# Substitutions in a minibinder against a PepSY-like protein

The target was the beta-lactamase-inhibitor-like PepSY-like domain-containing protein from Hoylesella.

Target sequence: MKKLFTLAFALILSVTGSAKQEASVSGMTFGMDYTQAVQQIEAQFGKPAIATEQQLTYNDVQFMGIRFHQVNFKFGQNKSGNIVLNEARFTVLSKDKHSAQRFTQLIAKKMEADYPDLSMDIEDDGAPFYKGGSSPVDNSRLFTIYQFRQNGKYASVLRFGPIRF

Starting binder sequence: MTLDELFEELYDFASKNRYIRHQFSDKQIKAFLKFIIKELSEQGYSVDEISSIIYEFLDEVIKVLEENDDSDSVFKLFLKFFN

Predicted structure:
Amino acid sequence: MKKLFTLAFALILSVTGSAKQEASVSGMTFGMDYTQAVQQIEAQFGKPAIATEQQLTYNDVQFMGIRFHQVNFKFGQNKSGNIVLNEARFTVLSKDKHSAQRFTQLIAKKMEADYPDLSMDIEDDGAPFYKGGSSPVDNSRLFTIYQFRQNGKYASVLRFGPIRF
Amino acid sequence: MTLDELFEELYDFASKNRYIRHQFSDKQIKAFLKFIIKELSEQGYSVDEISSIIYEFLDEVIKVLEENDDSDSVFKLFLKFFN
Repeated sequence: MKKLFTLAFALILSVTGSAKQEASVSGMTFGMDYTQAVQQIEAQFGKPAIATEQQLTYNDVQFMGIRFHQVNFKFGQNKSGNIVLNEARFTVLSKDKHSAQRFTQLIAKKMEADYPDLSMDIEDDGAPFYKGGSSPVDNSRLFTIYQFRQNGKYASVLRFGPIRF
Repeated sequence: MTLDELFEELYDFASKNRYIRHQFSDKQIKAFLKFIIKELSEQGYSVDEISSIIYEFLDEVIKVLEENDDSDSVFKLFLKFFN
């Protein structure tokens, strides 16, 4: 890999200048080191179904009054090389597009309670796309809410991050 | 066409693409496009060559994201494509 592209790749995917090194949302602290973040997540969500050095996976999780079929917490290296929490992904699976859109809208309504300036846009297939909050590292969006089709199923996703510390 | 006009064209394309916008913020898209256009220009590519290279990359990104709703796949693709 050429050194100039390596530097560019790092700069594009990592933003400096944030005064905050963490962001906390409902028992999740993005930017927290792996050991402490796992303790915090397990206190909120219980024992994970799968735990690796890079990811915790939960099935059938109640969050914000919604039953999510899967939740994934992802960890990655920060600029210092420490493993930190940088993403949480809450997924509802549906059999059709209409049901997925209803869940996407329901999730957005729940998030609007804490993020009243949450914004919405219409994607090219008519589906809503929501974004809100502010990333602690680049002051861009903290979370998105959207839907997509995968393997014959429709998914509605609440995704925090990924935030690259 | 100028490099600034190319940037605006590519930004409009990328920021409106549903698969790209699911993974990357507008700020991240701007930062990427500004940097890669500059680097390719400094390597001596013409505006038309830069446009072709970046659109080819973005088309591959979209293909990958249609199959995997995951930004890690884009990092791997970037390394392969620009290496």

All structures, and all verdicts on whether binding rose, fell or held steady, were computed rather than measured.

## p.Asp69Asn

The binder loop substitution p.Asp69Asn was predicted to weaken binding and was dropped. Asp69 had formed a salt bridge with target Arg89 and rested against target Tyr146 and Phe148. Asparagine, similar in shape but neutral, kept the hydrogen bonds without the bridge or the packing, suggesting that charge mattered.

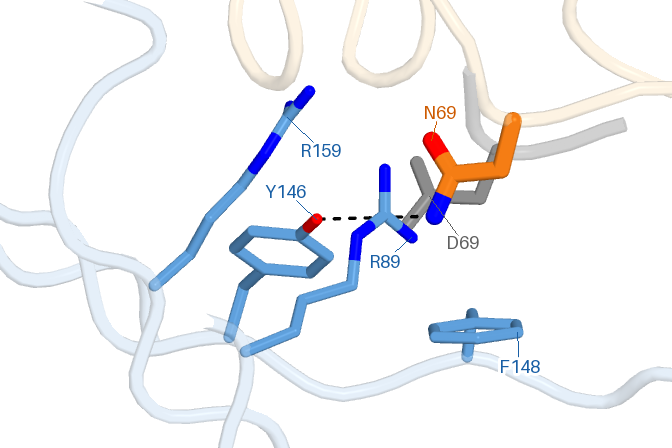
p.Asp69Asn, with the old side chain gray, the new one orange, and target Arg89, Tyr146, Phe148 and Arg159 blue. Dashes in these pictures mark polar contacts in a single prediction; the description keeps to bonds found in a majority of the models.

## p.Asp69Val

The p.Asp69Val mutant was predicted to bind much more weakly than the working design, still the starting sequence. Valine's side chain can neither pair with a charge nor form hydrogen bonds, and the residue made no lasting target contact.

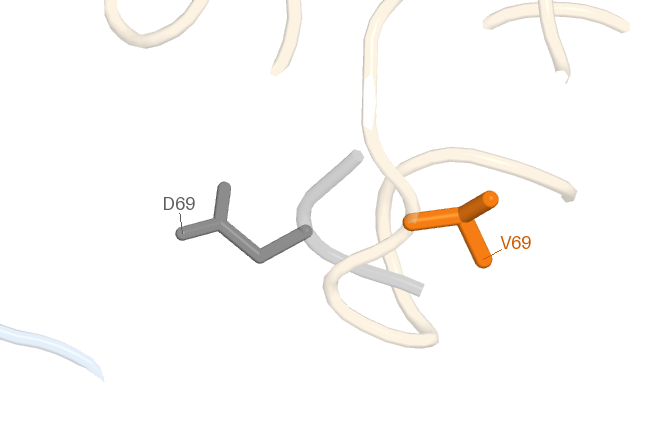
p.Asp69Val, with the old binder overlaid on the new pose.

## p.Asp69Thr

Substitution p.Asp69Thr was expected to reduce affinity and was set aside. Threonine hydrogen-bonded to target Arg89, but its hydroxyl was apparently a poor replacement for a carboxylate.

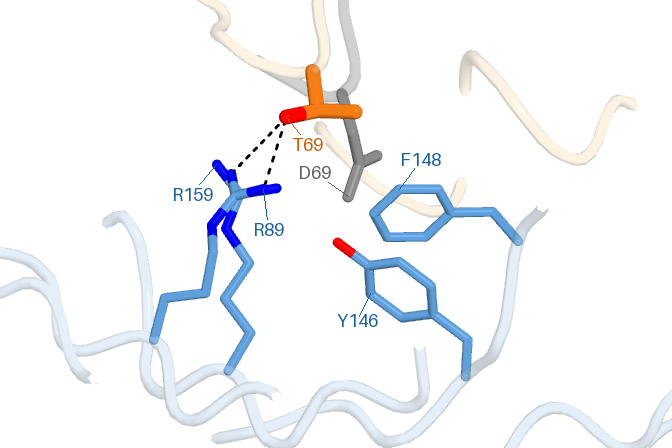
p.Asp69Thr beside target Arg89, Tyr146, Phe148 and Arg159.

## p.Gln23Glu

In binder helix 2, p.Gln23Glu left predicted affinity about the same and was not kept. A hydrogen bond to target Arg159 became a salt bridge. Losses elsewhere, including the hydrogen bond from binder Asp69 to target Tyr146, may have offset any benefit.

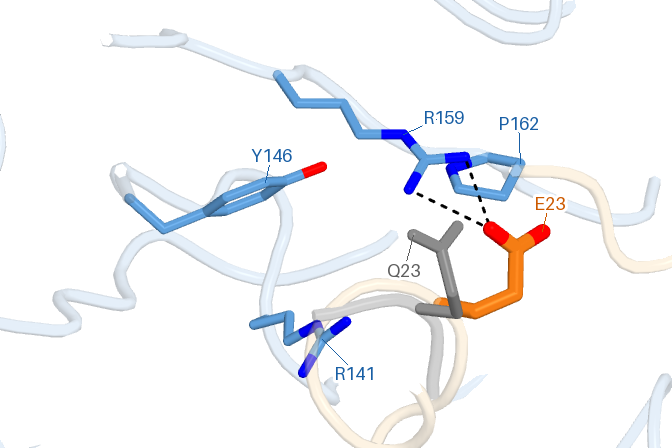
p.Gln23Glu with target Arg141, Tyr146, Arg159 and Pro162.

## p.Ser25Trp + p.Glu67Asn

The p.Ser25Trp + p.Glu67Asn mutant was predicted to bind far more weakly and was discarded. Where serine had only skimmed the target, tryptophan spread from its loop across target Asp138, Arg141, Pro162 and their neighbours. Asn67, in helix 4, lost a faint contact with target Gln150. Binder Phe24 also lost its backbone hydrogen bond to target Arg141, perhaps through crowding, though neither substitution was tested alone.

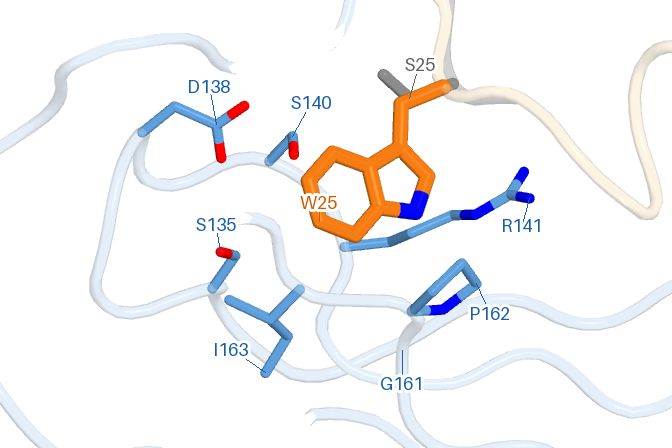
p.Ser25Trp among target Ser135, Asp138, Ser140, Arg141, Pro162 and Ile163.

## p.Phe82Ile

Predicted binding was essentially unchanged by p.Phe82Ile in helix 5, so phenylalanine stayed. Its ring had only grazed target Phe5, and isoleucine found no steady partner, so there was probably little to lose.

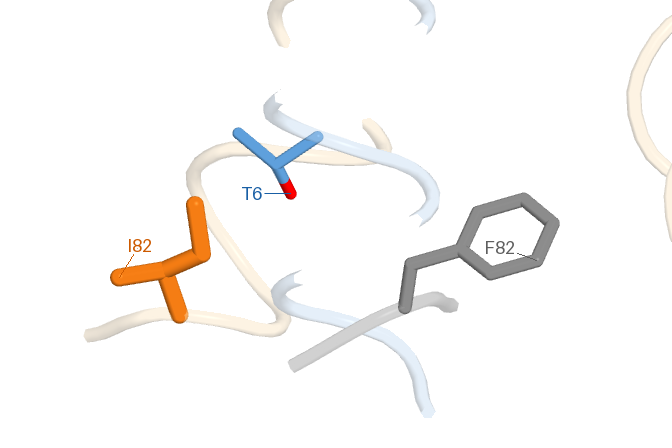
p.Phe82Ile near target Thr6, with the old binder overlaid on the new pose.

## p.His22Thr

With p.His22Thr in helix 2, the binder was predicted to bind more weakly, and histidine was retained. Its ring had hydrogen-bonded to target Glu123 while lying against target Phe129 and Tyr146. Threonine kept only the Tyr146 contact and a backbone hydrogen bond to target Arg141, probably being too short to span the site.

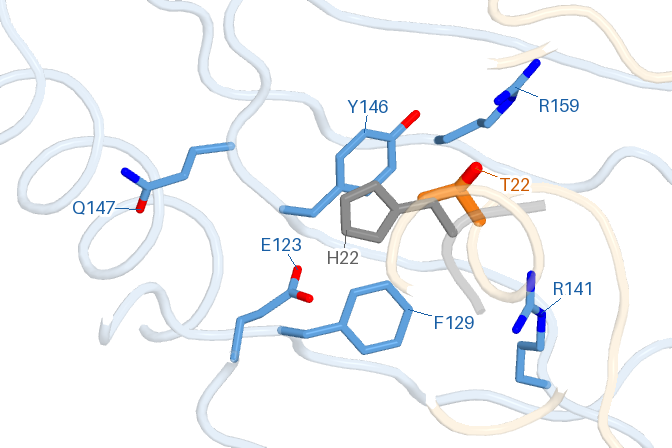
p.His22Thr with target Glu123, Phe129, Arg141 and Tyr146.

## p.Phe32Met

In helix 3, p.Phe32Met was expected to enhance affinity and entered the working design. Both side chains merely brushed target Ile12, so the contacts did not explain the gain.

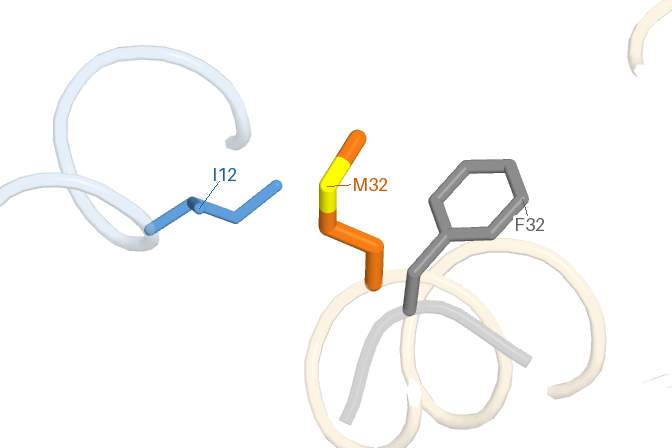
p.Phe32Met next to target Ile12.

## p.Glu66Ala + p.Glu67Val

The helix 4 mutant p.Glu66Ala + p.Glu67Val was predicted to bind more tightly and became the working design. Position 66 remained in light contact with target Phe148, Val67 newly grazed that ring, and binder Phe75 reached target Ala10. Nonpolar side chains may have suited an aromatic neighbour better than glutamates, but the credit belonged to the pair.

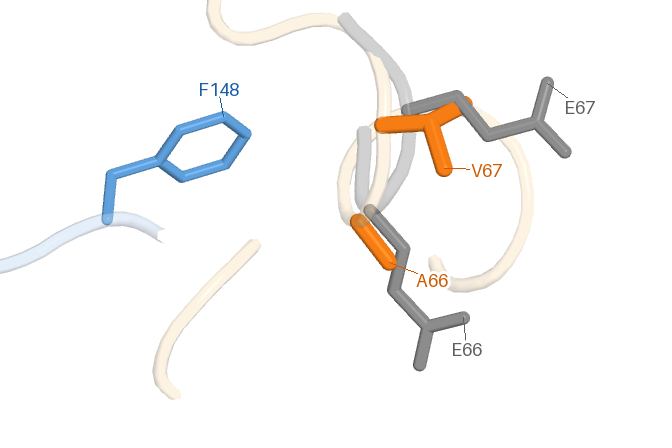
p.Glu66Ala + p.Glu67Val beside target Phe148.

## p.Leu65Val

Also in helix 4, p.Leu65Val was expected to reduce affinity sharply and was rejected. The shorter valine lost leucine's slight contact with target Phe148, and binder Tyr19 lost its hold on the same ring. Leucine may have supported local packing; valine's branching near the backbone also suits helices less well.

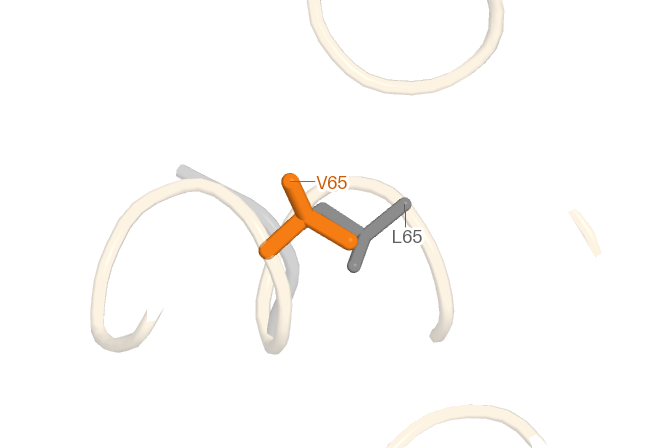
Close-up of p.Leu65Val in the binder.

## p.Asp70Gln

The loop mutant p.Asp70Gln was predicted to bind more weakly and was not pursued. A salt bridge with target Lys74 became a hydrogen bond, again pointing to the value of negative charge in this loop.

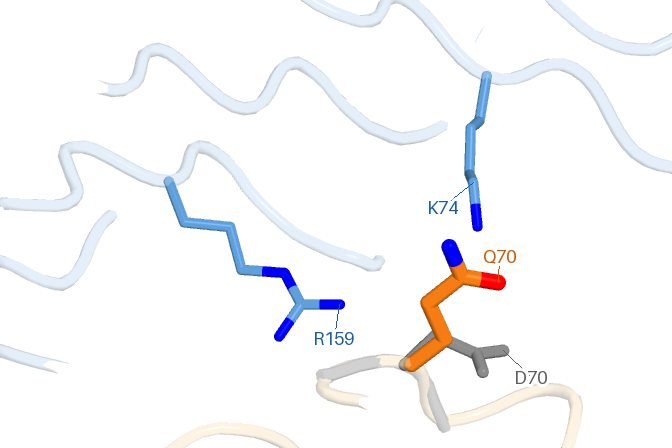
p.Asp70Gln with target Lys74 and Arg159.

## p.Gln28Glu

Tighter binding was predicted for p.Gln28Glu in helix 3, and it was carried forward. Glutamine had lain against target Leu13 and Val137, whereas glutamate formed a salt bridge with target Arg164, which binder Phe24 now also touched. That attraction presumably outweighed repulsion from nearby target Asp138.

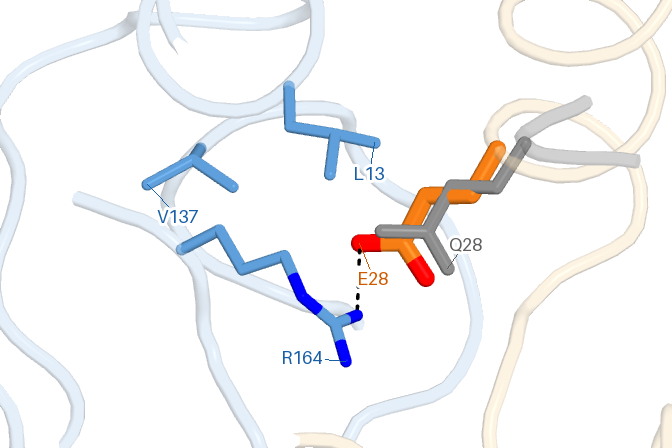
p.Gln28Glu among target Leu13, Val137 and Arg164.

## p.His22Leu + p.Leu79Thr

Together, p.His22Leu + p.Leu79Thr were expected to reduce affinity greatly, and neither was kept. Leu22 preserved the contacts with target Phe129 and Tyr146 but could not hydrogen-bond to target Glu123, and binder Arg18 lost its salt bridges to target Asp124 and Asp125. In helix 5, Thr79 added a hydrogen bond to an existing contact with target Thr6. The polar losses were a plausible cause, though the substitutions were not separated.

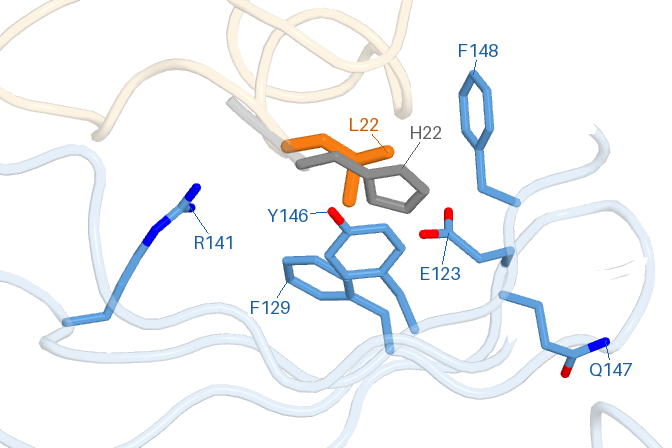
p.His22Leu with target Glu123, Phe129, Arg141 and Tyr146.

## p.Leu65Phe + p.Ala66Leu

The p.Leu65Phe + p.Ala66Leu mutant was predicted to bind much more weakly and was dropped. Although larger, both helix 4 residues lost their light contact with target Phe148, and binder Tyr19 came away from it too. Added bulk at either position may have disturbed the fit.

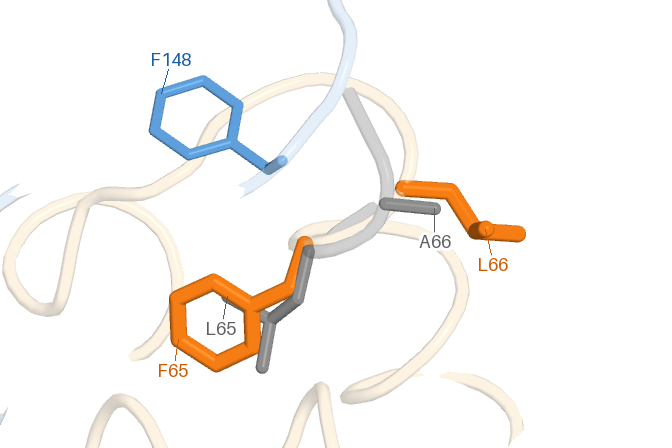
p.Leu65Phe + p.Ala66Leu near target Phe148.

## p.His22Arg

Substitution p.His22Arg was expected to reduce affinity, leaving the working design unchanged. Arginine formed a salt bridge with target Glu123 and took over binder Arg18's hydrogen bond to the target Gln147 backbone, but gave up the contact with target Phe129. Charge pairing apparently could not replace histidine's compact, polar ring.

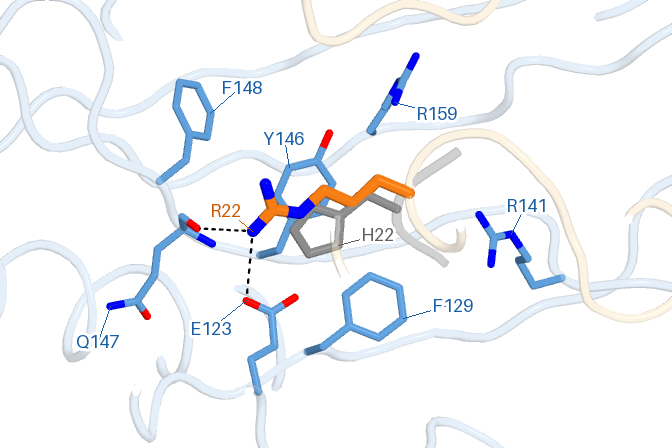
p.His22Arg with target Glu123, Phe129, Tyr146 and Gln147.

## p.Glu39Asp

In helix 3, p.Glu39Asp made little difference to predicted affinity and was not adopted. The shorter acid traded contact with target Phe5 for target Leu4, seemingly an even exchange.

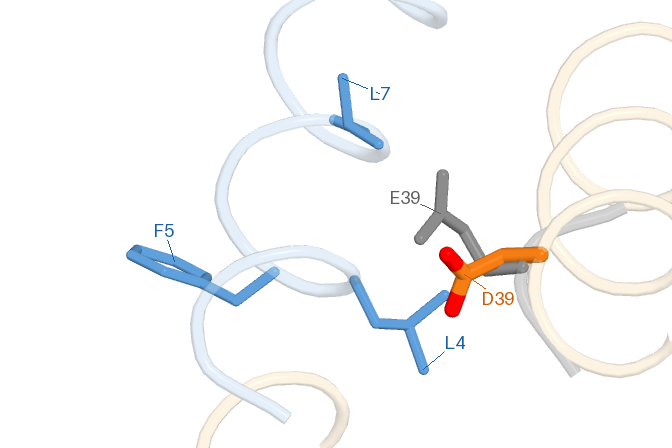
p.Glu39Asp beside target Leu4, Phe5 and Leu7.

## p.Asp69His

The loop mutant p.Asp69His was predicted to bind far more weakly, so aspartate stayed. Histidine still touched target Phe148 and bonded through its backbone to target Arg89, but lost the salt bridges to target Arg89 and Arg159 and the hydrogen bond to target Tyr146. As with the other replacements here, the missing negative charge was a likely cause.

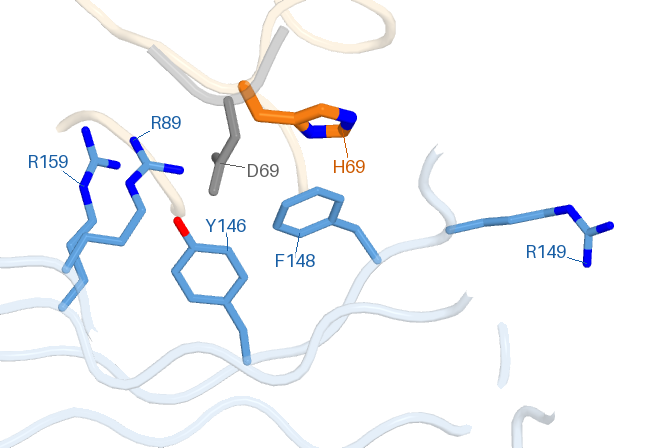
p.Asp69His among target Arg89, Tyr146, Phe148 and Arg159.

## p.Gln28Glu + p.Phe32Met + p.Glu66Ala + p.Glu67Val

The best design carried these four substitutions. It was predicted to bind far more tightly than the starting binder, and its interface was modelled with confidence.

Final binder sequence: MTLDELFEELYDFASKNRYIRHQFSDKEIKAMLKFIIKELSEQGYSVDEISSIIYEFLDEVIKVLAVNDDSDSVFKLFLKFFN

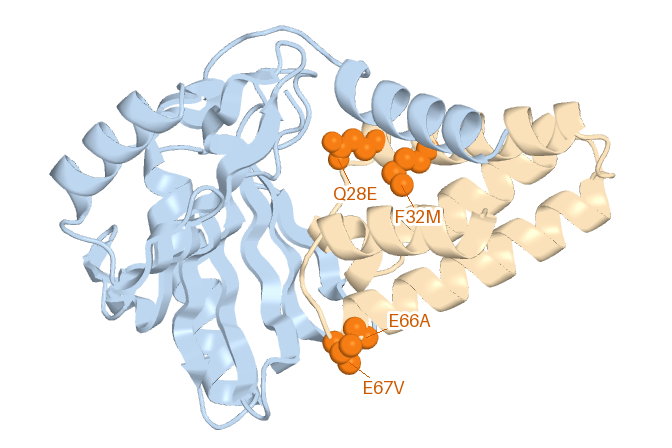
The whole final complex, with the target pale blue, the binder pale orange and the substituted side chains as orange spheres.

## What this target wanted from a binder

The predictions favored acidic side chains facing the target's basic residues: binder Asp69 at Arg89 and Arg159, binder Asp70 at Lys74, and binder Glu28 at Arg164. A new salt bridge was no guarantee of a predicted gain, however, as binder Glu23 and Arg22 showed.

In binder helix 2, they favored His22, which combined a hydrogen bond with aromatic packing. Nearby, binder Arg18 and Arg21 paired with the target's acidic stretch from Asp121 to Asp125, while binder Met32, Phe35, Ile36, Phe75 and Phe78 covered the target's hydrophobic helix around Phe9. Among those arginine and nonpolar positions only 32 was varied, so the others' importance was inferred from contacts. In binder helix 4, the preferred combination near target Phe148 was Leu65 with the small, nonpolar Ala66 and Val67.

The predictions argued against neutralizing binder Asp69 or Asp70, replacing His22, or shortening Leu65 despite its slight target contact. Added bulk at binder positions 25, 65 and 66 also looked unfavorable, although that evidence came only from double mutants.